# Mutating a minibinder against Escherichia coli thioredoxin 2

Target, thioredoxin 2 from E. coli O6:H1: MNTVCTHCQAINRIPDDRIEDAAKCGRCGHDLFDGEVINATGETLDKLLKDDLPVVIDFWAPWCGPCRNFAPIFEDVAQERSGKVRFVKVNTEAERELSSRFGIRSIPTIMIFKNGQVVDMLNGAVPKAPFDSWLNESL

Starting binder, 75 residues: SREELERFLEEREYREEHWEMQLRNLRRMMEQARRQGREEDYRQLREYLEFTERQFREAQEQFRRQEEELRRQLQ

Predicted structure:
């Protein structure tokens, strides 16, 4: 499978049976699956969306109280699903063109991408159990 | 300044609307979880709603204090 390095955005080809071997990026040496939420910009998002893994994006803003309440939940799930799902965040205040491109009308908005296409979205912050339920149904 | 107060009032209204939309969304999701028999989801949504209501009240108090300070500066 092909996965995108979260640090340098190089595409890495990994045999499906080696994902759990703590693979490193062949270009920069960064761990490919470190459980971190990836901050994306207009310059990096299109590259990140080329990942063969599903990509879940949290669209947020610093002024948004509900967004701040959700961030730790998003981070916990990202750790748990490392190697199976990519978790990305986009600051809509810094990335107004991305916000417009995806039609973001309220925050937080969480979108699931597969093969570069939106396959589902969730409006609003939610606690962990319903977030996990939604992911299990939509992934 | 008067301009600062006006900008603050517009921002306050916008942020409070986002809190209110979040509360409505949580209530809708709670009802869906109840109908679907998803007991753990329902319990977490109820707790999260109560937490969100507290956070909103705290934000409203902070907005009130900021408004009072700005109005005092105009006197």
């Amino acid at each position: 499978m092909n996965t995108v390095c979260t640090h340098c955005q190089a595409i890495n080809r990994i045999p499906d049976d080696r994902i759990e071997d703590a693979a490193k990026c062949g270009r920069c040496g960064h761990d490919l699956f470190d459980g971190e939420v990836i901050n994306a910009t207009g310059e990096t998002l299109d590259k990140l969306l080329k990942d063969d893994l599903p990509v879940v994006i949290d669209f947020w803003a610093p002024w948004c109280g509900p967004c701040r309440n959700f961030a730790p939940i998003f981070e916990d799930v990202a750790q748990e699903r490392s190697g199976k799902v990519r978790f990305v965040k986009v600051n809509t205040e810094a990335e107004r063109e991305l916000s417009s491109r995806f039609g973001i009308r309220s925050i937080p908005t969480i979108m699931i991408f597969k093969n570069g296409q939106v396959v589902d979205m969730l409006n609003g912050a939610v606690p962990k159990a319903p977030f996990d339920s939604w992911l299990n149904e939509s992934l | 300044s008067r301009e600062e107060l006006e900008r603050f009032l517009e921002e306050r209204e916008y942020r409070e609307e986002h809190w209110e939309m979040q509360l409505r969304n949580l209530r809708r999701m709670m009802e869906q979880a109840r109908r679907q028999g998803r007991e753990e989801d329902y319990r977490q949504l109820r707790e999260y709603l109560e937490f969100t209501e507290r956070q909103f009240r705290e934000a409203q108090e902070q907005f009130r204090r900021q408004e009072e300070e700005l109005r005092r500066q105009l006197q």

The binder laid two helices across a site made largely of target loops and helices. Helix 1 ran past target W63, G65 and P66 and along N123 to V126. Helix 2 covered target N69, I73 and much of the stretch from A125 to S133, while the binder's connecting loop reached target E137. All structures and binding outcomes described here were predicted by computer, and none was measured. Each variant was compared with the template, meaning the best design up to that point.

1. R38->W, in the binder's loop, lowered predicted affinity. The arginine had formed a salt bridge with target E137, whereas the uncharged tryptophan found no lasting partner. Binder D41 also lost its hydrogen bond to target S133, suggesting that the charge pair helped secure this edge of the interface.

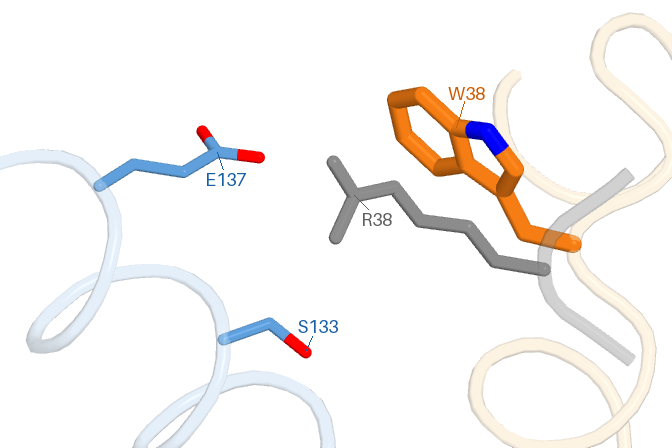
R38->W near target S133 and E137, with the old side chain gray, the new one orange and target residues blue. Dashes in these pictures mark polar contacts in a single prediction; some don't hold up in repeat predictions, and the text doesn't count them.

2. L45->Y, in helix 2, left predicted affinity about the same and was not kept. Tyrosine retained the leucine's contacts with target P127 and P130 and added V126. Binder H18 gained contacts too, but binder N25 lost its hydrogen bond and R38 its salt bridge, so gains and losses may have cancelled.

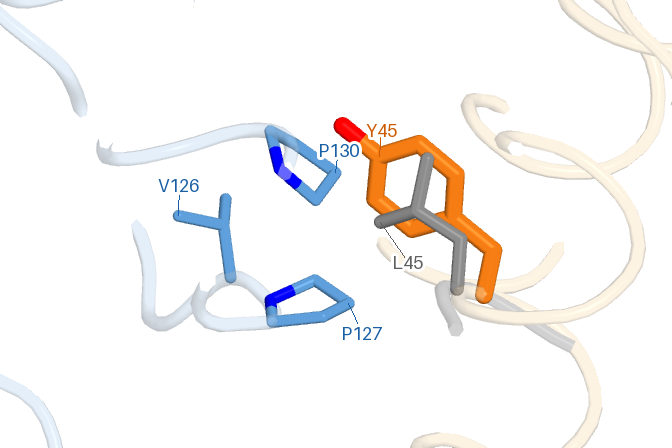
L45->Y with target V126, P127 and P130.

3. W19->Y and M21->H in helix 1, with D41->N in helix 2, were together neither favored nor disfavored, and the template stood. Y19 still touched target P66 but gave up G65, while H21 hydrogen-bonded to target S106, which methionine had only grazed. N41 preserved the aspartate's contacts with target A129, P130 and S133. Even new hydrogen bonds from binder R15 and H18 brought no net benefit.

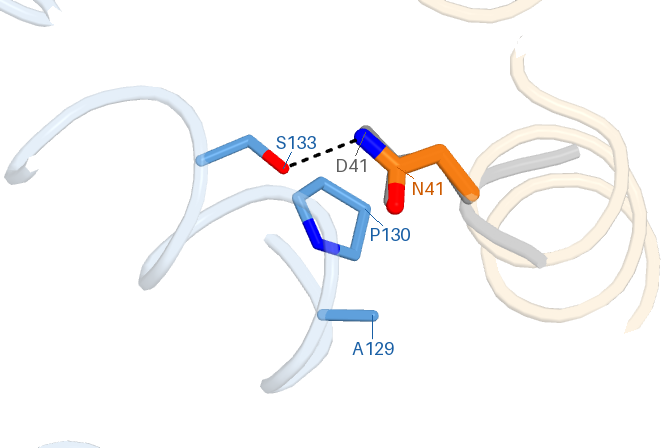
D41->N with target A129, P130 and S133.

4. Y48->F, in helix 2, gave slightly higher predicted affinity and entered the template. The ring stayed against target I73, A125, V126 and P127 and now met N69, to which binder Q55 gained a hydrogen bond. Removing the hydroxyl may have let the ring settle more comfortably into this mostly nonpolar patch.

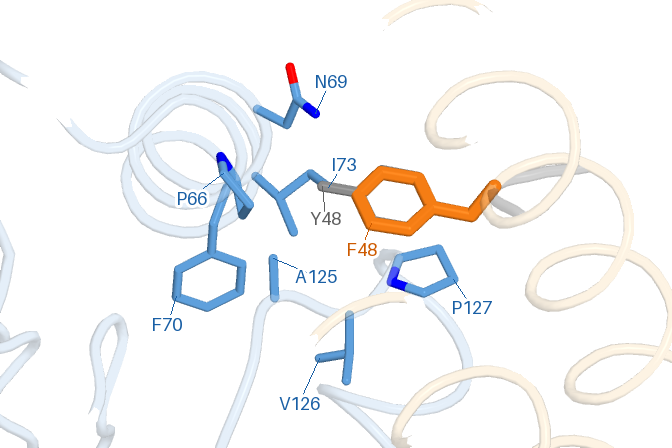
Y48->F among target residues including N69, I73, A125, V126 and P127.

5. Q22->A, in helix 1, made little difference to predicted affinity and was set aside. Alanine still touched target P66 but lost the contacts with G124 and A125, including a hydrogen bond to the A125 backbone. Glutamine apparently contributed little overall, perhaps because immobilizing a long polar side chain costs about as much as that bond returned.

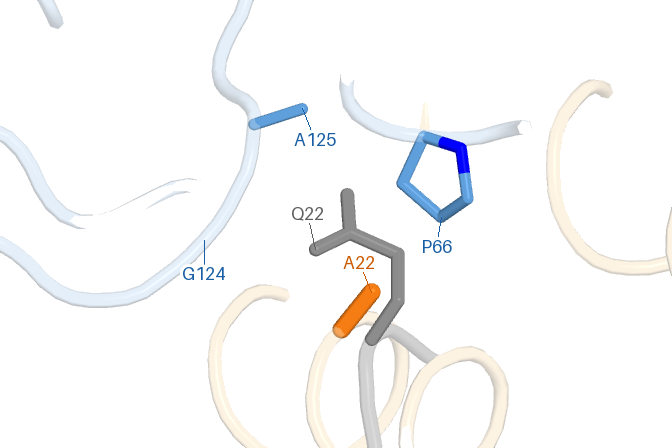
Q22->A with target P66, G124 and A125.

6. Q55->G, in helix 2, was disfavored by the calculation. The hydrogen bond to target N69 disappeared, and the distant binder residues H18 and D41 also lost contacts. Glycine tends to destabilize helices, so the penalty could have reflected a looser helix as well as the missing bond.

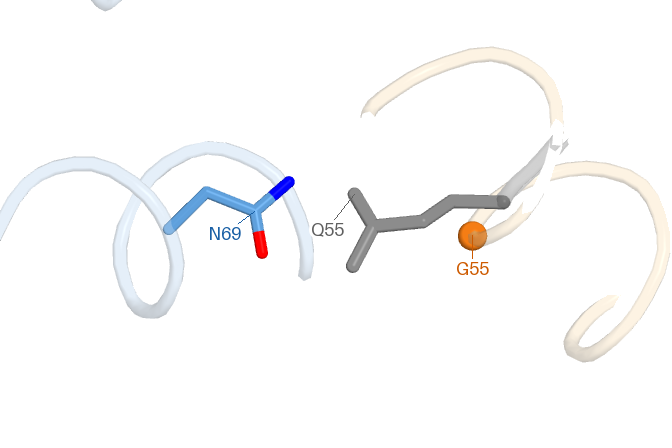
Q55->G beside target N69.

7. L45->Y, now made in the template carrying F48, again left predicted affinity essentially unchanged. The larger ring added target V126 to P127 and P130 as before. In helix 1, binder Q22 gained a hydrogen bond to the target I107 backbone but lost its packing against A125, and binder R15 left target W63. The extra bulk seemed only to redistribute contacts, and leucine stayed.

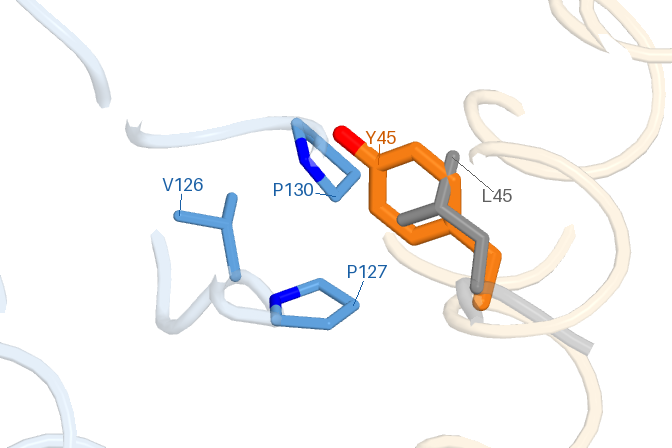
L45->Y alongside target V126, P127 and P130.

8. H18->D in helix 1, with D41->N and F48->I in helix 2, gave far lower predicted affinity. The binder could no longer be placed reliably, so its new contacts could not be interpreted. H18 had rested against target W63, S106 and I107, and F48 had covered the patch around target I73. A charge at the first site or loss of the ring at the second could have been responsible, but neither was tested alone.

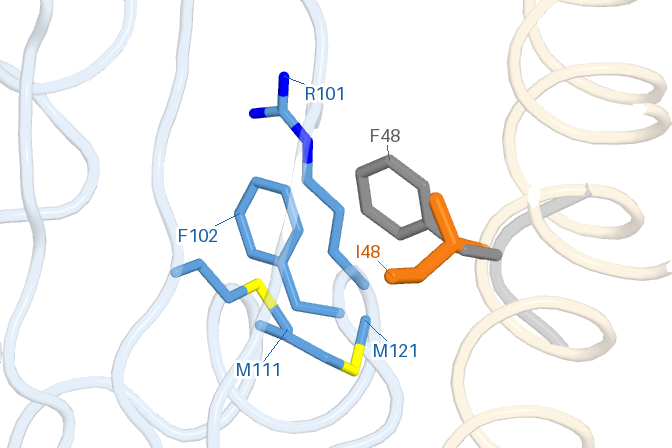
F48->I with target R101, F102, M111 and M121, the old binder superimposed on the new pose.

9. Q22->N, in helix 1, was strongly favored, and this variant became the template. Shorter by one methylene, asparagine kept the contact with target P66 and hydrogen-bonded to the backbones of both I107 and A125, bridging two target loops. Glutamine had also reached I107 in variant 7 without benefit, so the advantage probably lay in how well the shorter, less flexible amide fitted between them.

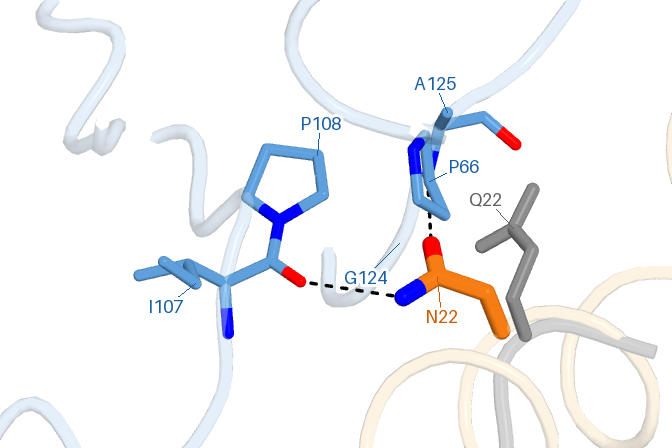
Q22->N with target P66, I107, P108, G124 and A125.

10. With W19->Y and N22->Q in helix 1 and R38->E in the loop, predicted affinity was far lower. No dependable binding arrangement emerged. The mutations shrank the ring that had covered target G65 and P66, undid the favored asparagine, and put a negative charge where arginine had paired with target E137. Earlier variants made the latter two the likelier causes, though their shares could not be separated.

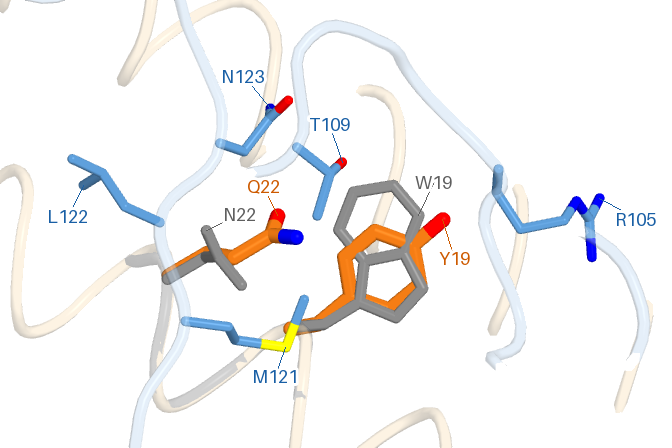
N22->Q and W19->Y with target R105, T109, M121, L122 and N123, the old binder superimposed on the new pose.

11. N22->W, in helix 1, was strongly disfavored. Tryptophan lay against target P66, G124 and A125 and kept a hydrogen bond to the A125 backbone, but lost the one to I107. Binder Y14, R15 and H18 all came away from target W63, while binder E17 and H18 engaged target R105. The bulky ring appeared to have pushed the helix out of place.

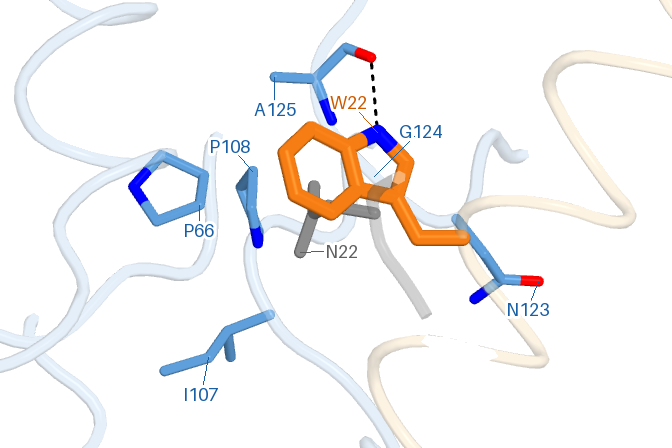
N22->W among target residues including P66, I107, G124 and A125.

12. N25->H, in helix 1, produced no clear change in predicted affinity and was not carried forward. Its hydrogen bond moved from the backbone of target N123 to that of G124, and the ring touched G124 and V126. This position seemed to accept either polar side chain.

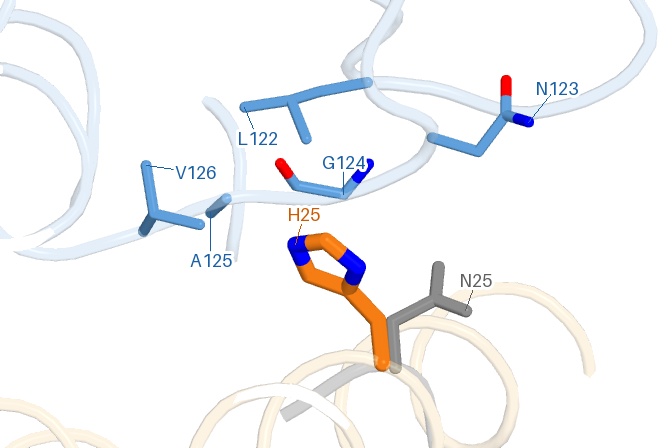
N25->H along target L122 to V126.

13. L45->I, in helix 2, resulted in lower predicted affinity. Both isomers touched target P127 and P130, so the local contacts did not explain the difference. Isoleucine branches nearer the backbone and suits helices less well, which might account for the shifts elsewhere: binder M21 lost target S106, and binder M29 traded target L122 for P130.

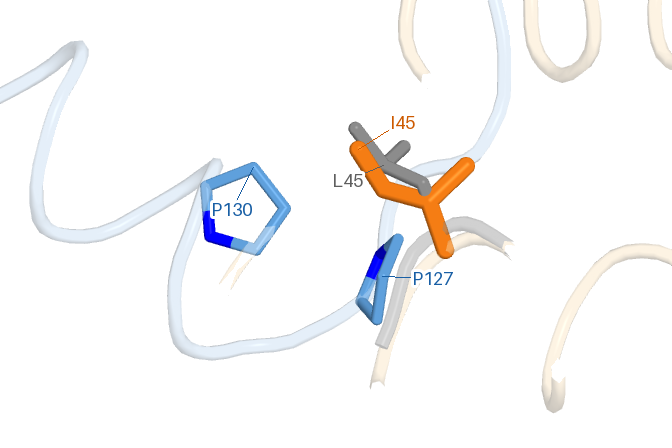
L45->I with target P127 and P130.

14. H18->N and M21->H in helix 1, with D41->N in helix 2, gave higher predicted affinity, and all were kept. N18 no longer touched target S106 but retained W63 and the hydrogen bond to the I107 backbone. H21 lay against target S106 as methionine had, and N41 maintained the contacts with target A129, P130 and S133. Such similar contacts left the gain unexplained, and no single mutation could be credited.

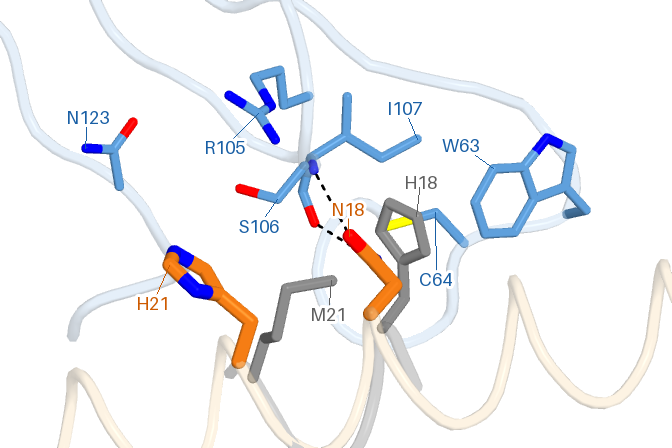
H18->N and M21->H among target residues including W63, S106 and I107.

The best design was variant 14, which carried H18->N, M21->H, Q22->N, D41->N and Y48->F. Its interface was confidently modelled, and its predicted affinity was far higher than that of the starting binder.

Final sequence: SREELERFLEEREYREENWEHNLRNLRRMMEQARRQGREENYRQLREFLEFTERQFREAQEQFRRQEEELRRQLQ

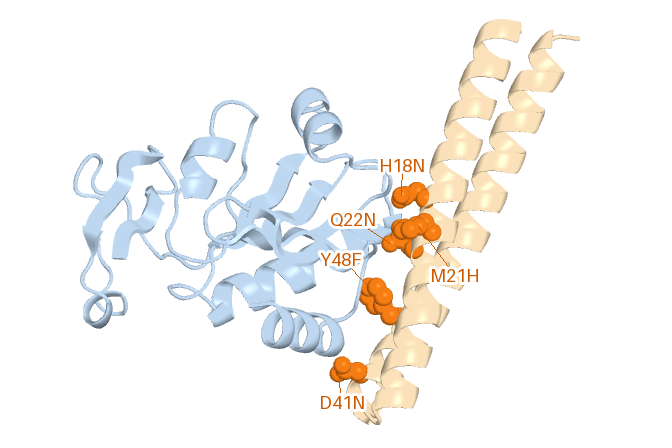
The final complex, with the target pale blue, the binder pale orange and side chains that differ from the start as orange spheres.

Against this target, the predictions most clearly favored a short amide at binder position 22, bridging the backbones of target I107 and A125. They also favored arginine at 38 opposite target E137, glutamine at 55 beside target N69 and, slightly, phenylalanine over tyrosine at 48 on the nonpolar patch. Binder position 45 accepted leucine or tyrosine, and position 25 asparagine or histidine. Binder N18, H21 and N41 were favored as a set, while the aromatic Y14 and W19 covered target W63 and P66 without being tested individually. The calculation disfavored tryptophan at binder position 22 or 38, isoleucine at 45 and glycine at 55, as well as the combinations that placed an acidic residue at 18 or 38.